The target was the Trk system potassium uptake protein TrkA.

Target sequence: MRYLIVGCGRVGSTLALRLARAGHDVTVVDESSTAFRRVGRDFPGKLVLGTGIDVDVLRRAGADSADGFAAVTQGDNRNIMAALIAQQHFKIKRVVARIYDPERSYMYRDFGISTVCPTTVGARLIANALVEEHYQSLLFDRADVEIVEHTVNAESAGRKVQELTVPDKTQVTLVVRAQRSIIPTPDLRLEAGDQIVAIVRSEVVEEYRRLFNAPLAKAV

Starting minibinder sequence: SLTKTEQIQKLLSQFLASDSLAEKVKYLIEMVKLHKEEGVKDLSMYHIFAIYLRISSKSPETKKIIASLAKKYSGNDADNILKMFNELLSYLQ

Predicted starting complex, target first:
């Protein structure tokens, strides 16, 4: 796959290196040549000096043949403009812009640009870490299913994984015991202190929590 | 009939596809009017559209005019943005 990244800051360089290590063809565009130092001398992709809102720069960067485009500069409006050019002028099918200020959603909605807001994501992850020590909310946008992480207490110890499992309602997916990850069989017996990851339908989450004495943290 | 969002997306497509700077500015004026009607208070995105036009222009005189108007009309409200684009359109016609 061929990817074009506008912005070689901390996010852009990390993204470029990740995609290159996965075997993709990556081109990075930045207005500052010093920013390219972040990808290192061994970066196998292309580096193009210029602004991501200049059509000629994007063409030199290979926008005509790109499979995906990401705009991850420091400027929300510049990211949206670069994304608009990529989507509408170059017809790139997968276009994403980073934004810092979610209050600008009117422009993104009206322009039809997919966005990622690290401010909202980061705040959610930090709030989860502050409020609940055992619960992690994955970015799973389904209203009818929850992902629950909890610790097996002394009252639940000795139960088999299948006793926590109800078809179409609950499924234990991971057990962590003494820092070893176990993909459980139904007959695996739980021990006190085991950490469980389970998929639970929202309608039974409270019953599941009561039965297994698990604290639940909700995403904020 | 088209919703305001659909109208803005159509105008945006016409803006990007046009070869005429004056037509591009006319499309921007209509987009600003639609966002004003929706009650949008911060139209700073339209300053980025102006920078895009400046970069895309091959005329040094036109680049200077766009830069001058962006300085003169530096506010982010609809009235300021419309004054900037209307004066630019007047220069281009």

All structures and shifts in binding were predicted by computation, and none was checked by experiment.

## Variant 1: positions 45 and 55

Two changes in the binder's third helix, M to W at position 45 and I to Y at position 55, were predicted to diminish binding. M45 had lain against target N77, I80, M81, M107 and F111. The indole kept the last two and reached Y106 but left the others, while Y55 traded target D54 for T51. A rigid ring may fit less well than flexible methionine, although neither change was tested alone. The starting design remained the parent.

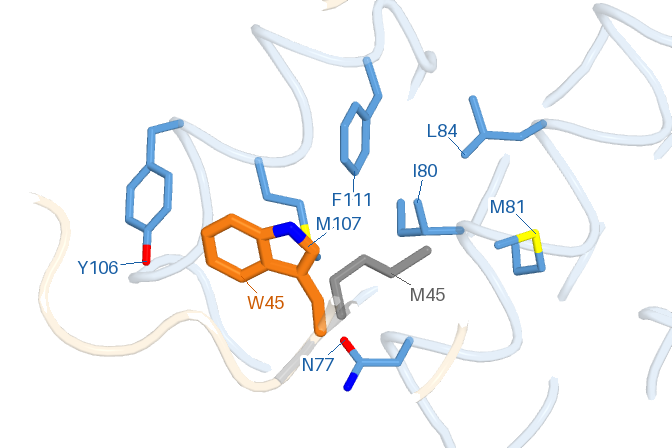
M to W at position 45, with the old side chain in gray, the new one in orange and target residues, including M81, Y106, M107 and F111, in blue. These views use one predicted model apiece and draw its polar contacts as dashes; the description keeps to bonds found in a majority of the models.

## Variant 2: position 35

With H to K at position 35, in the second helix, predicted binding was essentially unchanged. Histidine had hydrogen-bonded to target D110 and touched F111, whereas lysine formed a salt bridge with D110. The ion pair may have offset the packing lost here and nearby. The change was not kept.

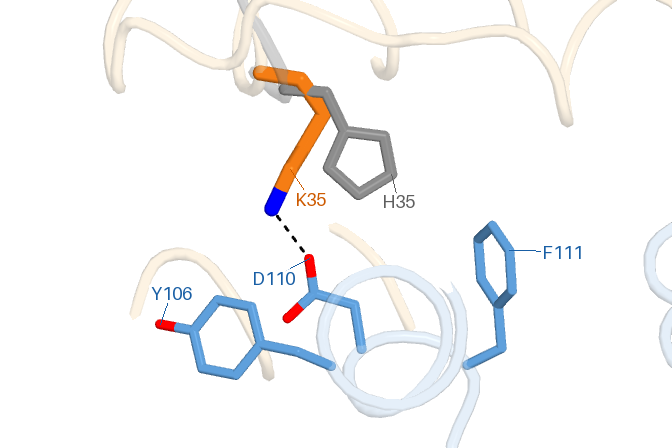
H to K at position 35, beside target Y106, D110 and F111.

## Variant 3: position 52

The variant with Y to M at position 52, in the third helix, was expected to be a far weaker binder. Methionine still met target M81 and I85 and even added I53, so the contacts alone did not explain the drop. Possibly the broad aromatic ring covered this nonpolar patch better than a thin chain could.

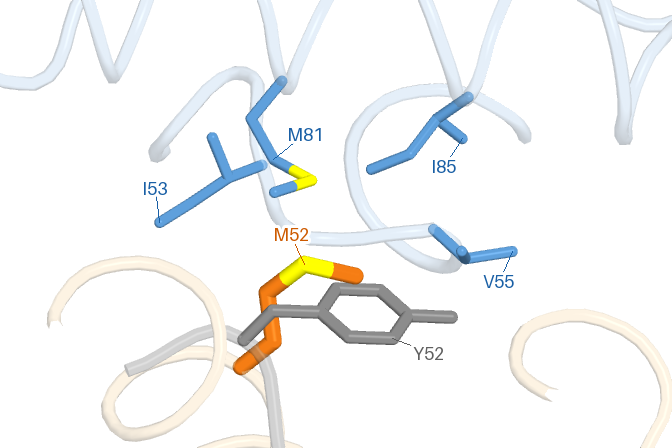
Y to M at position 52, with target I53, V55, M81 and I85.

## Variant 4: positions 12 and 48

Combining L to Y at position 12 with I to L at position 48 greatly reduced predicted binding. In the first helix, Y12 retained target F111 but exchanged nonpolar L84 for Q88 and a hydrogen bond to Q87. In the third, L48 retained target N77 but lost R78 and M81. Both changes gave up hydrophobic contact, and either could have been responsible.

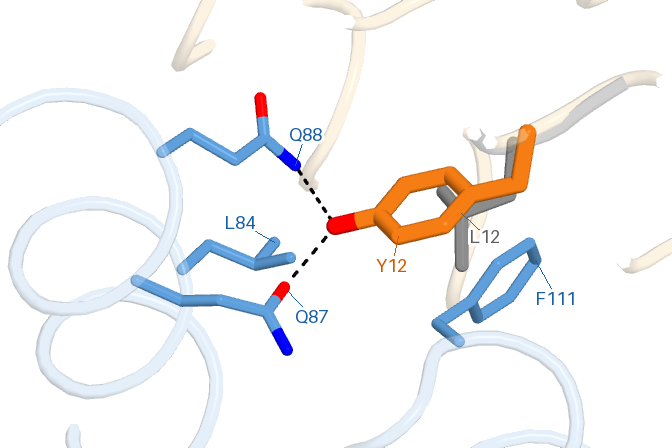
L to Y at position 12 near target L84, Q87, Q88 and F111, with the parent overlaid on the new pose.

## Variant 5: position 16

A variant carrying L to K at position 16, in the first helix, underperformed the parent in silico. Leucine had rested against target Q88. Lysine instead formed a salt bridge with target D110, and the binder sat in a different pose, suggesting that a charge was poorly accommodated at the original site.

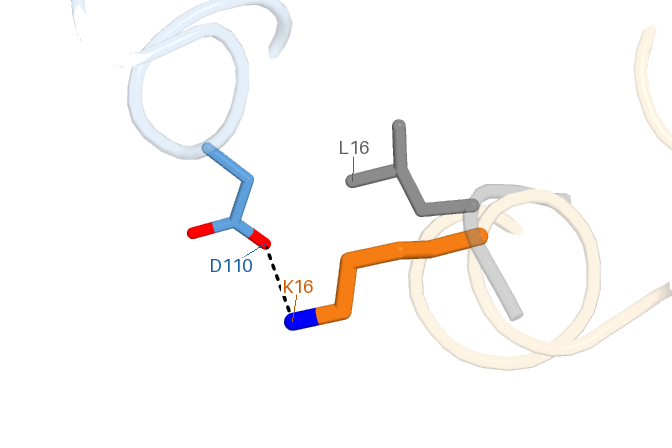
L to K at position 16 and target D110, with the parent overlaid on the new pose.

## Variant 6: position 15

Changing F to E at position 15, also in the first helix, was predicted to diminish binding. Phenylalanine had only grazed target M81, and glutamate made no lasting contact. So small a loss explained little, though the ring may also have supported the binder's own fold.

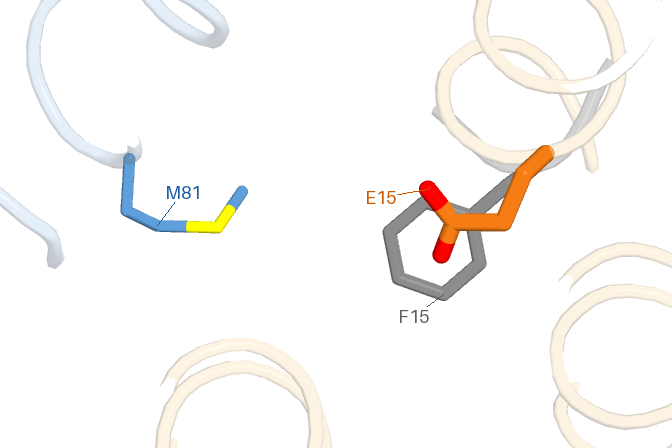
F to E at position 15, with target M81.

## Variant 7: positions 38 and 43

Together, E to K at position 38 and L to H at position 43 were predicted to boost binding. E38, in the second helix, had formed a salt bridge with target R109 but lay close to the negative D110. K38 paired with D110, turning a repulsion into an attraction. In the following loop, L43 had made no steady contact and H43 merely brushed target M107. The charge reversal was thus the likelier cause, though it was not isolated. This variant became the parent.

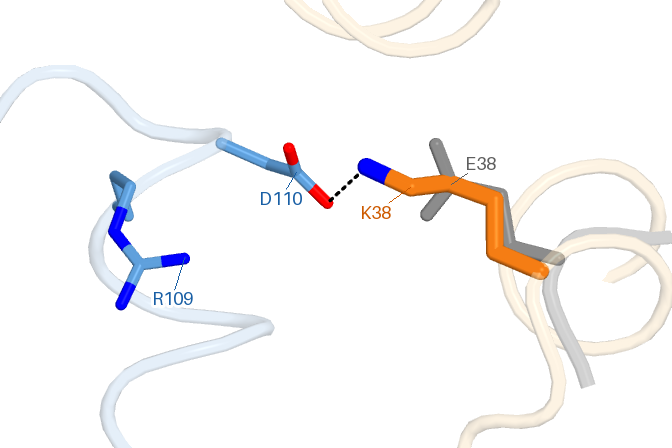
E to K at position 38, beside target R109 and D110.

## Variant 8: position 8

With I to N at position 8, in the first helix, the design was predicted to bind worse than its new parent. Isoleucine had packed against target D110 and F111, while asparagine scarcely reached D110. Binder M45 also lost target F111, and binder F49 lost target L84, so the polar side chain may have loosened a wider hydrophobic cluster.

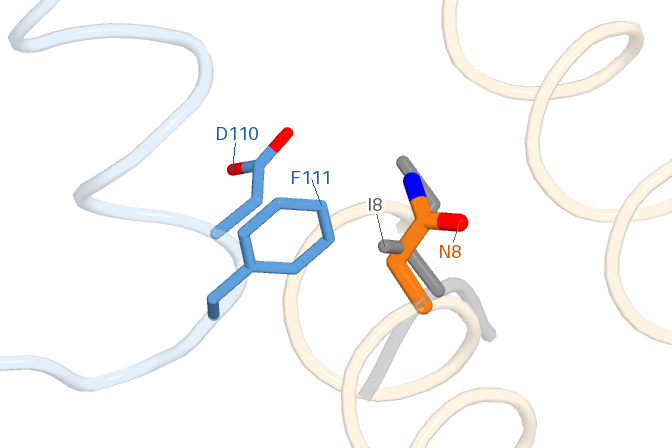
I to N at position 8, with target D110 and F111.

## Variant 9: positions 48 and 52

Predicted binding was reduced by I to L at position 48 combined with Y to W at position 52. L48 again lost target M81, hinting that the branching of isoleucine mattered. W52 kept target M81 and I85 and gained I53, which binder I51 ceased to touch. The effects of the two changes could not be separated.

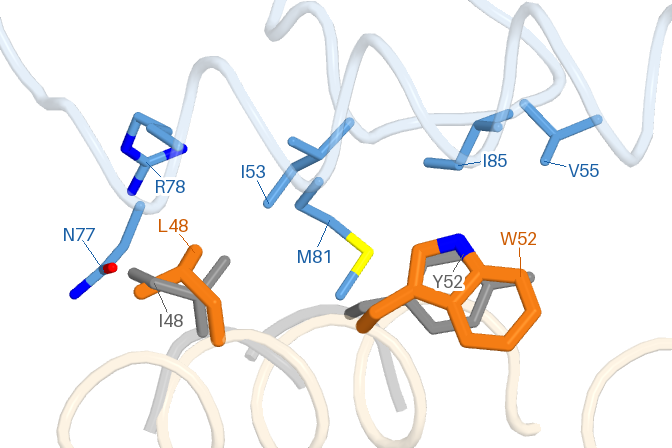
I to L at position 48 and Y to W at position 52, among target I53, N77, R78, M81 and I85.

## Variant 10: position 16

The variant with L to F at position 16 outperformed the parent in silico. Where leucine had met only target Q88, phenylalanine also reached M81, L84 and I85. The larger ring probably buried more of the nonpolar face of this target helix, a role for which lysine would have been poorly suited. This variant became the parent, with K38 and H43 retained.

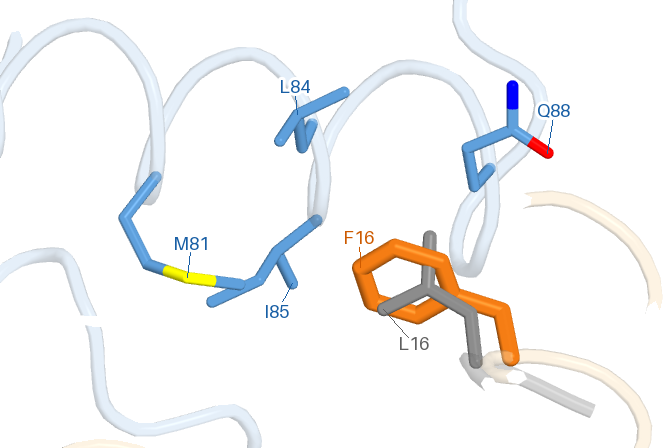
L to F at position 16, with target M81, L84, I85 and Q88.

## Variant 11: positions 40 and 46

Pairing V to Y at position 40 with Y to M at position 46 left predicted binding about the same. In the loop, V40 had only skimmed target Y106 and M107. Y40 packed against both and hydrogen-bonded to D110 and the backbone of Y106. In the third helix, however, positions 45 and 46 lost target M107, and F49 lost target F111. Gains and losses may have cancelled, and neither change was carried forward.

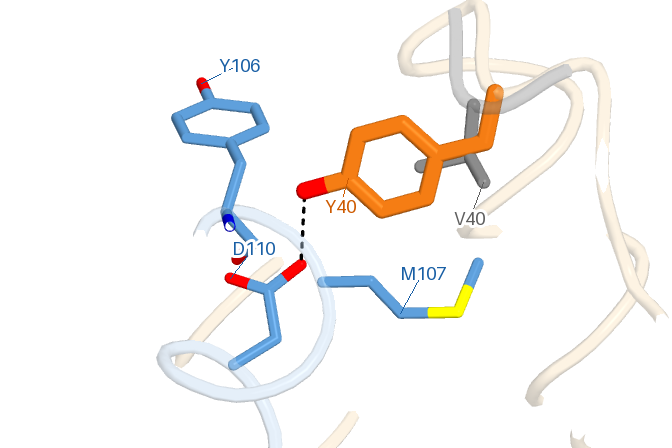
V to Y at position 40, beside target Y106, M107 and D110.

## Variant 12: positions 31 and 52

With M to R at position 31 and Y to M at position 52, the design was predicted to bind far worse. Position 31, in the second helix, lost its faint contact with target F111. The pose changed, and M52 met target I80 and L84 where tyrosine had met M81 and I85. Since M52 alone had been very costly in an earlier parent, it may have accounted for much of the loss.

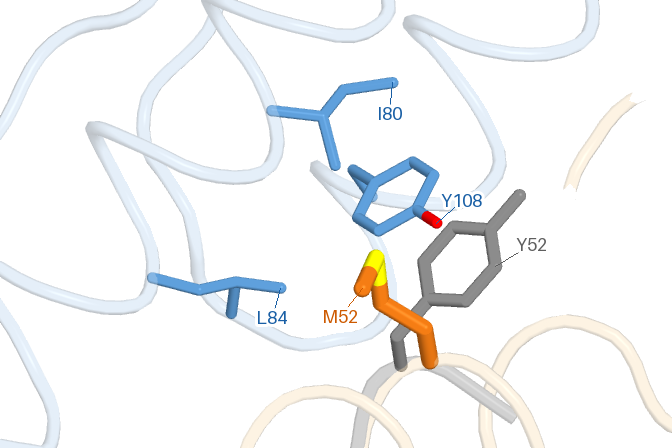
Y to M at position 52 with target I80, L84 and Y108, the parent being overlaid on the new pose.

## Variant 13: position 52

Changing Y to R at position 52 was predicted to diminish binding sharply. Arginine touched target M81 and I85 as tyrosine had, although binder F16 lost M81. As with methionine, reaching the same partners was not enough. A flexible, charged chain was presumably a poor substitute for a ring on this hydrophobic surface.

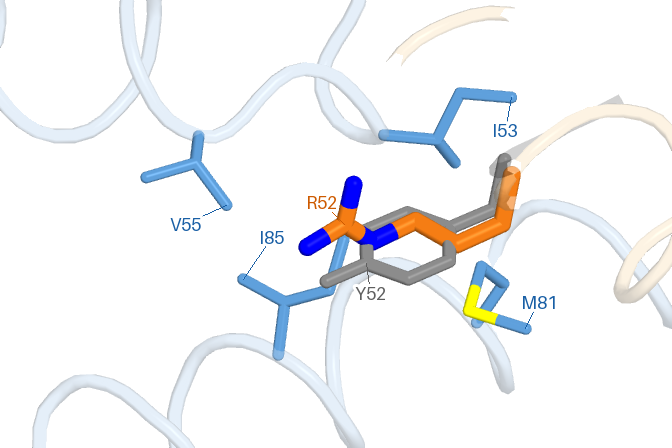
Y to R at position 52, with target I53, V55, M81 and I85.

## Variant 14: positions 8 and 58

The variant bearing I to E at position 8 and K to H at position 58 was expected to be a weaker binder. E8 lost target F111 and placed a negative charge beside D110, while binder H35 lost its hold on target D110 and M107. Loop position 58 made only marginal contact with target D56 before and after, so position 8 was the more plausible cause.

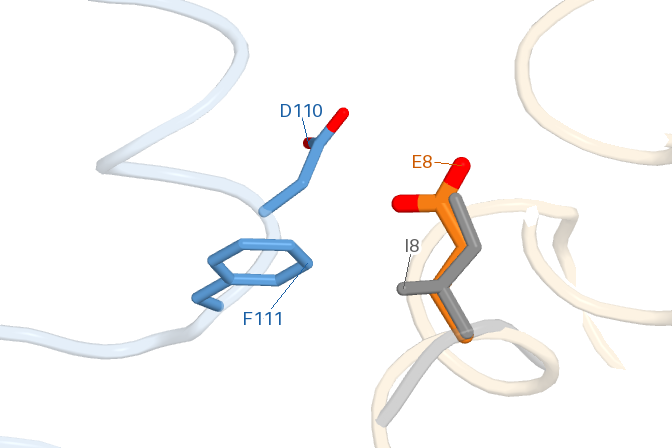
I to E at position 8, with target D110 and F111.

## Variant 15: position 8

With I to Y at position 8, the design underperformed in silico. Tyrosine kept target D110 but lost F111, and binder T5 and H35 no longer packed against D110. Every replacement for I8 had lost F111, which suggested that a compact aliphatic side chain fitted best.

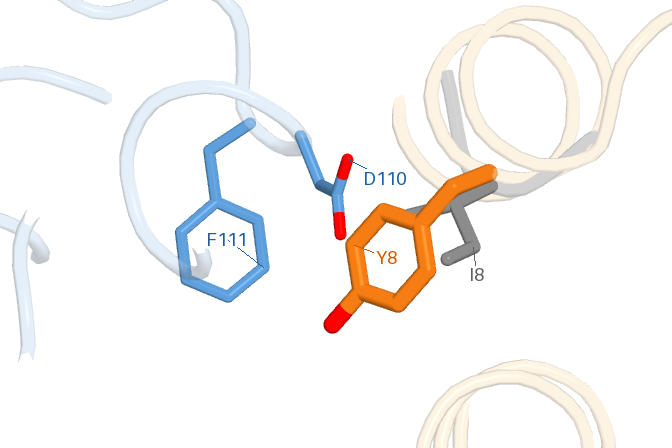
I to Y at position 8, with target D110 and F111.

## The resulting design

Variant 10 was the best overall and was predicted to bind far better than the starting design. It carried E to K at position 38, L to H at position 43 and L to F at position 16.

Final sequence: SLTKTEQIQKLLSQFFASDSLAEKVKYLIEMVKLHKEKGVKDHSMYHIFAIYLRISSKSPETKKIIASLAKKYSGNDADNILKMFNELLSYLQ

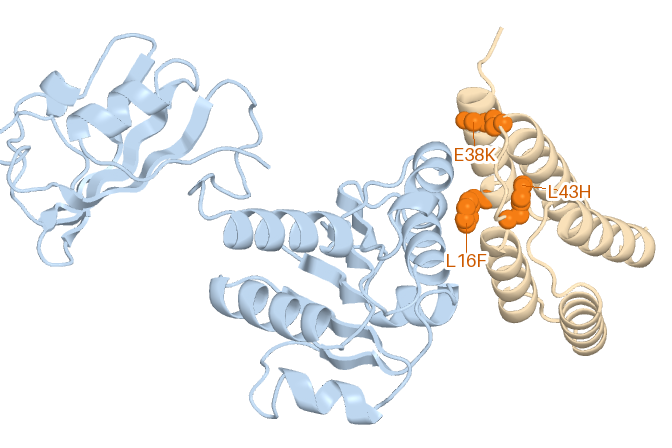
The final complex, with the target in pale blue, the binder in pale orange and the side chains that differ from the start as orange spheres.

## What the predictions favored

The predictions favored close hydrophobic coverage of target M81, L84, I85 and F111 by the binder's first and third helices. Single changes supported isoleucine at position 8, phenylalanine at 16 and, most strongly, tyrosine at 52, as well as keeping F15 despite its slight contact. Paired changes gave less direct support to nonpolar L12, flexible M45 and branched I48.

Around target D110, the preferred binder offered hydrogen bonds from T5, Q9 and H35 and a positive charge from K38, tested only alongside H43. The predictions argued against acidic side chains near D110, polar or bulky ones at binder position 8, lysine at 16 and flexible chains at 52. New hydrogen bonds or salt bridges brought no predicted gain in variants that gave up nonpolar packing.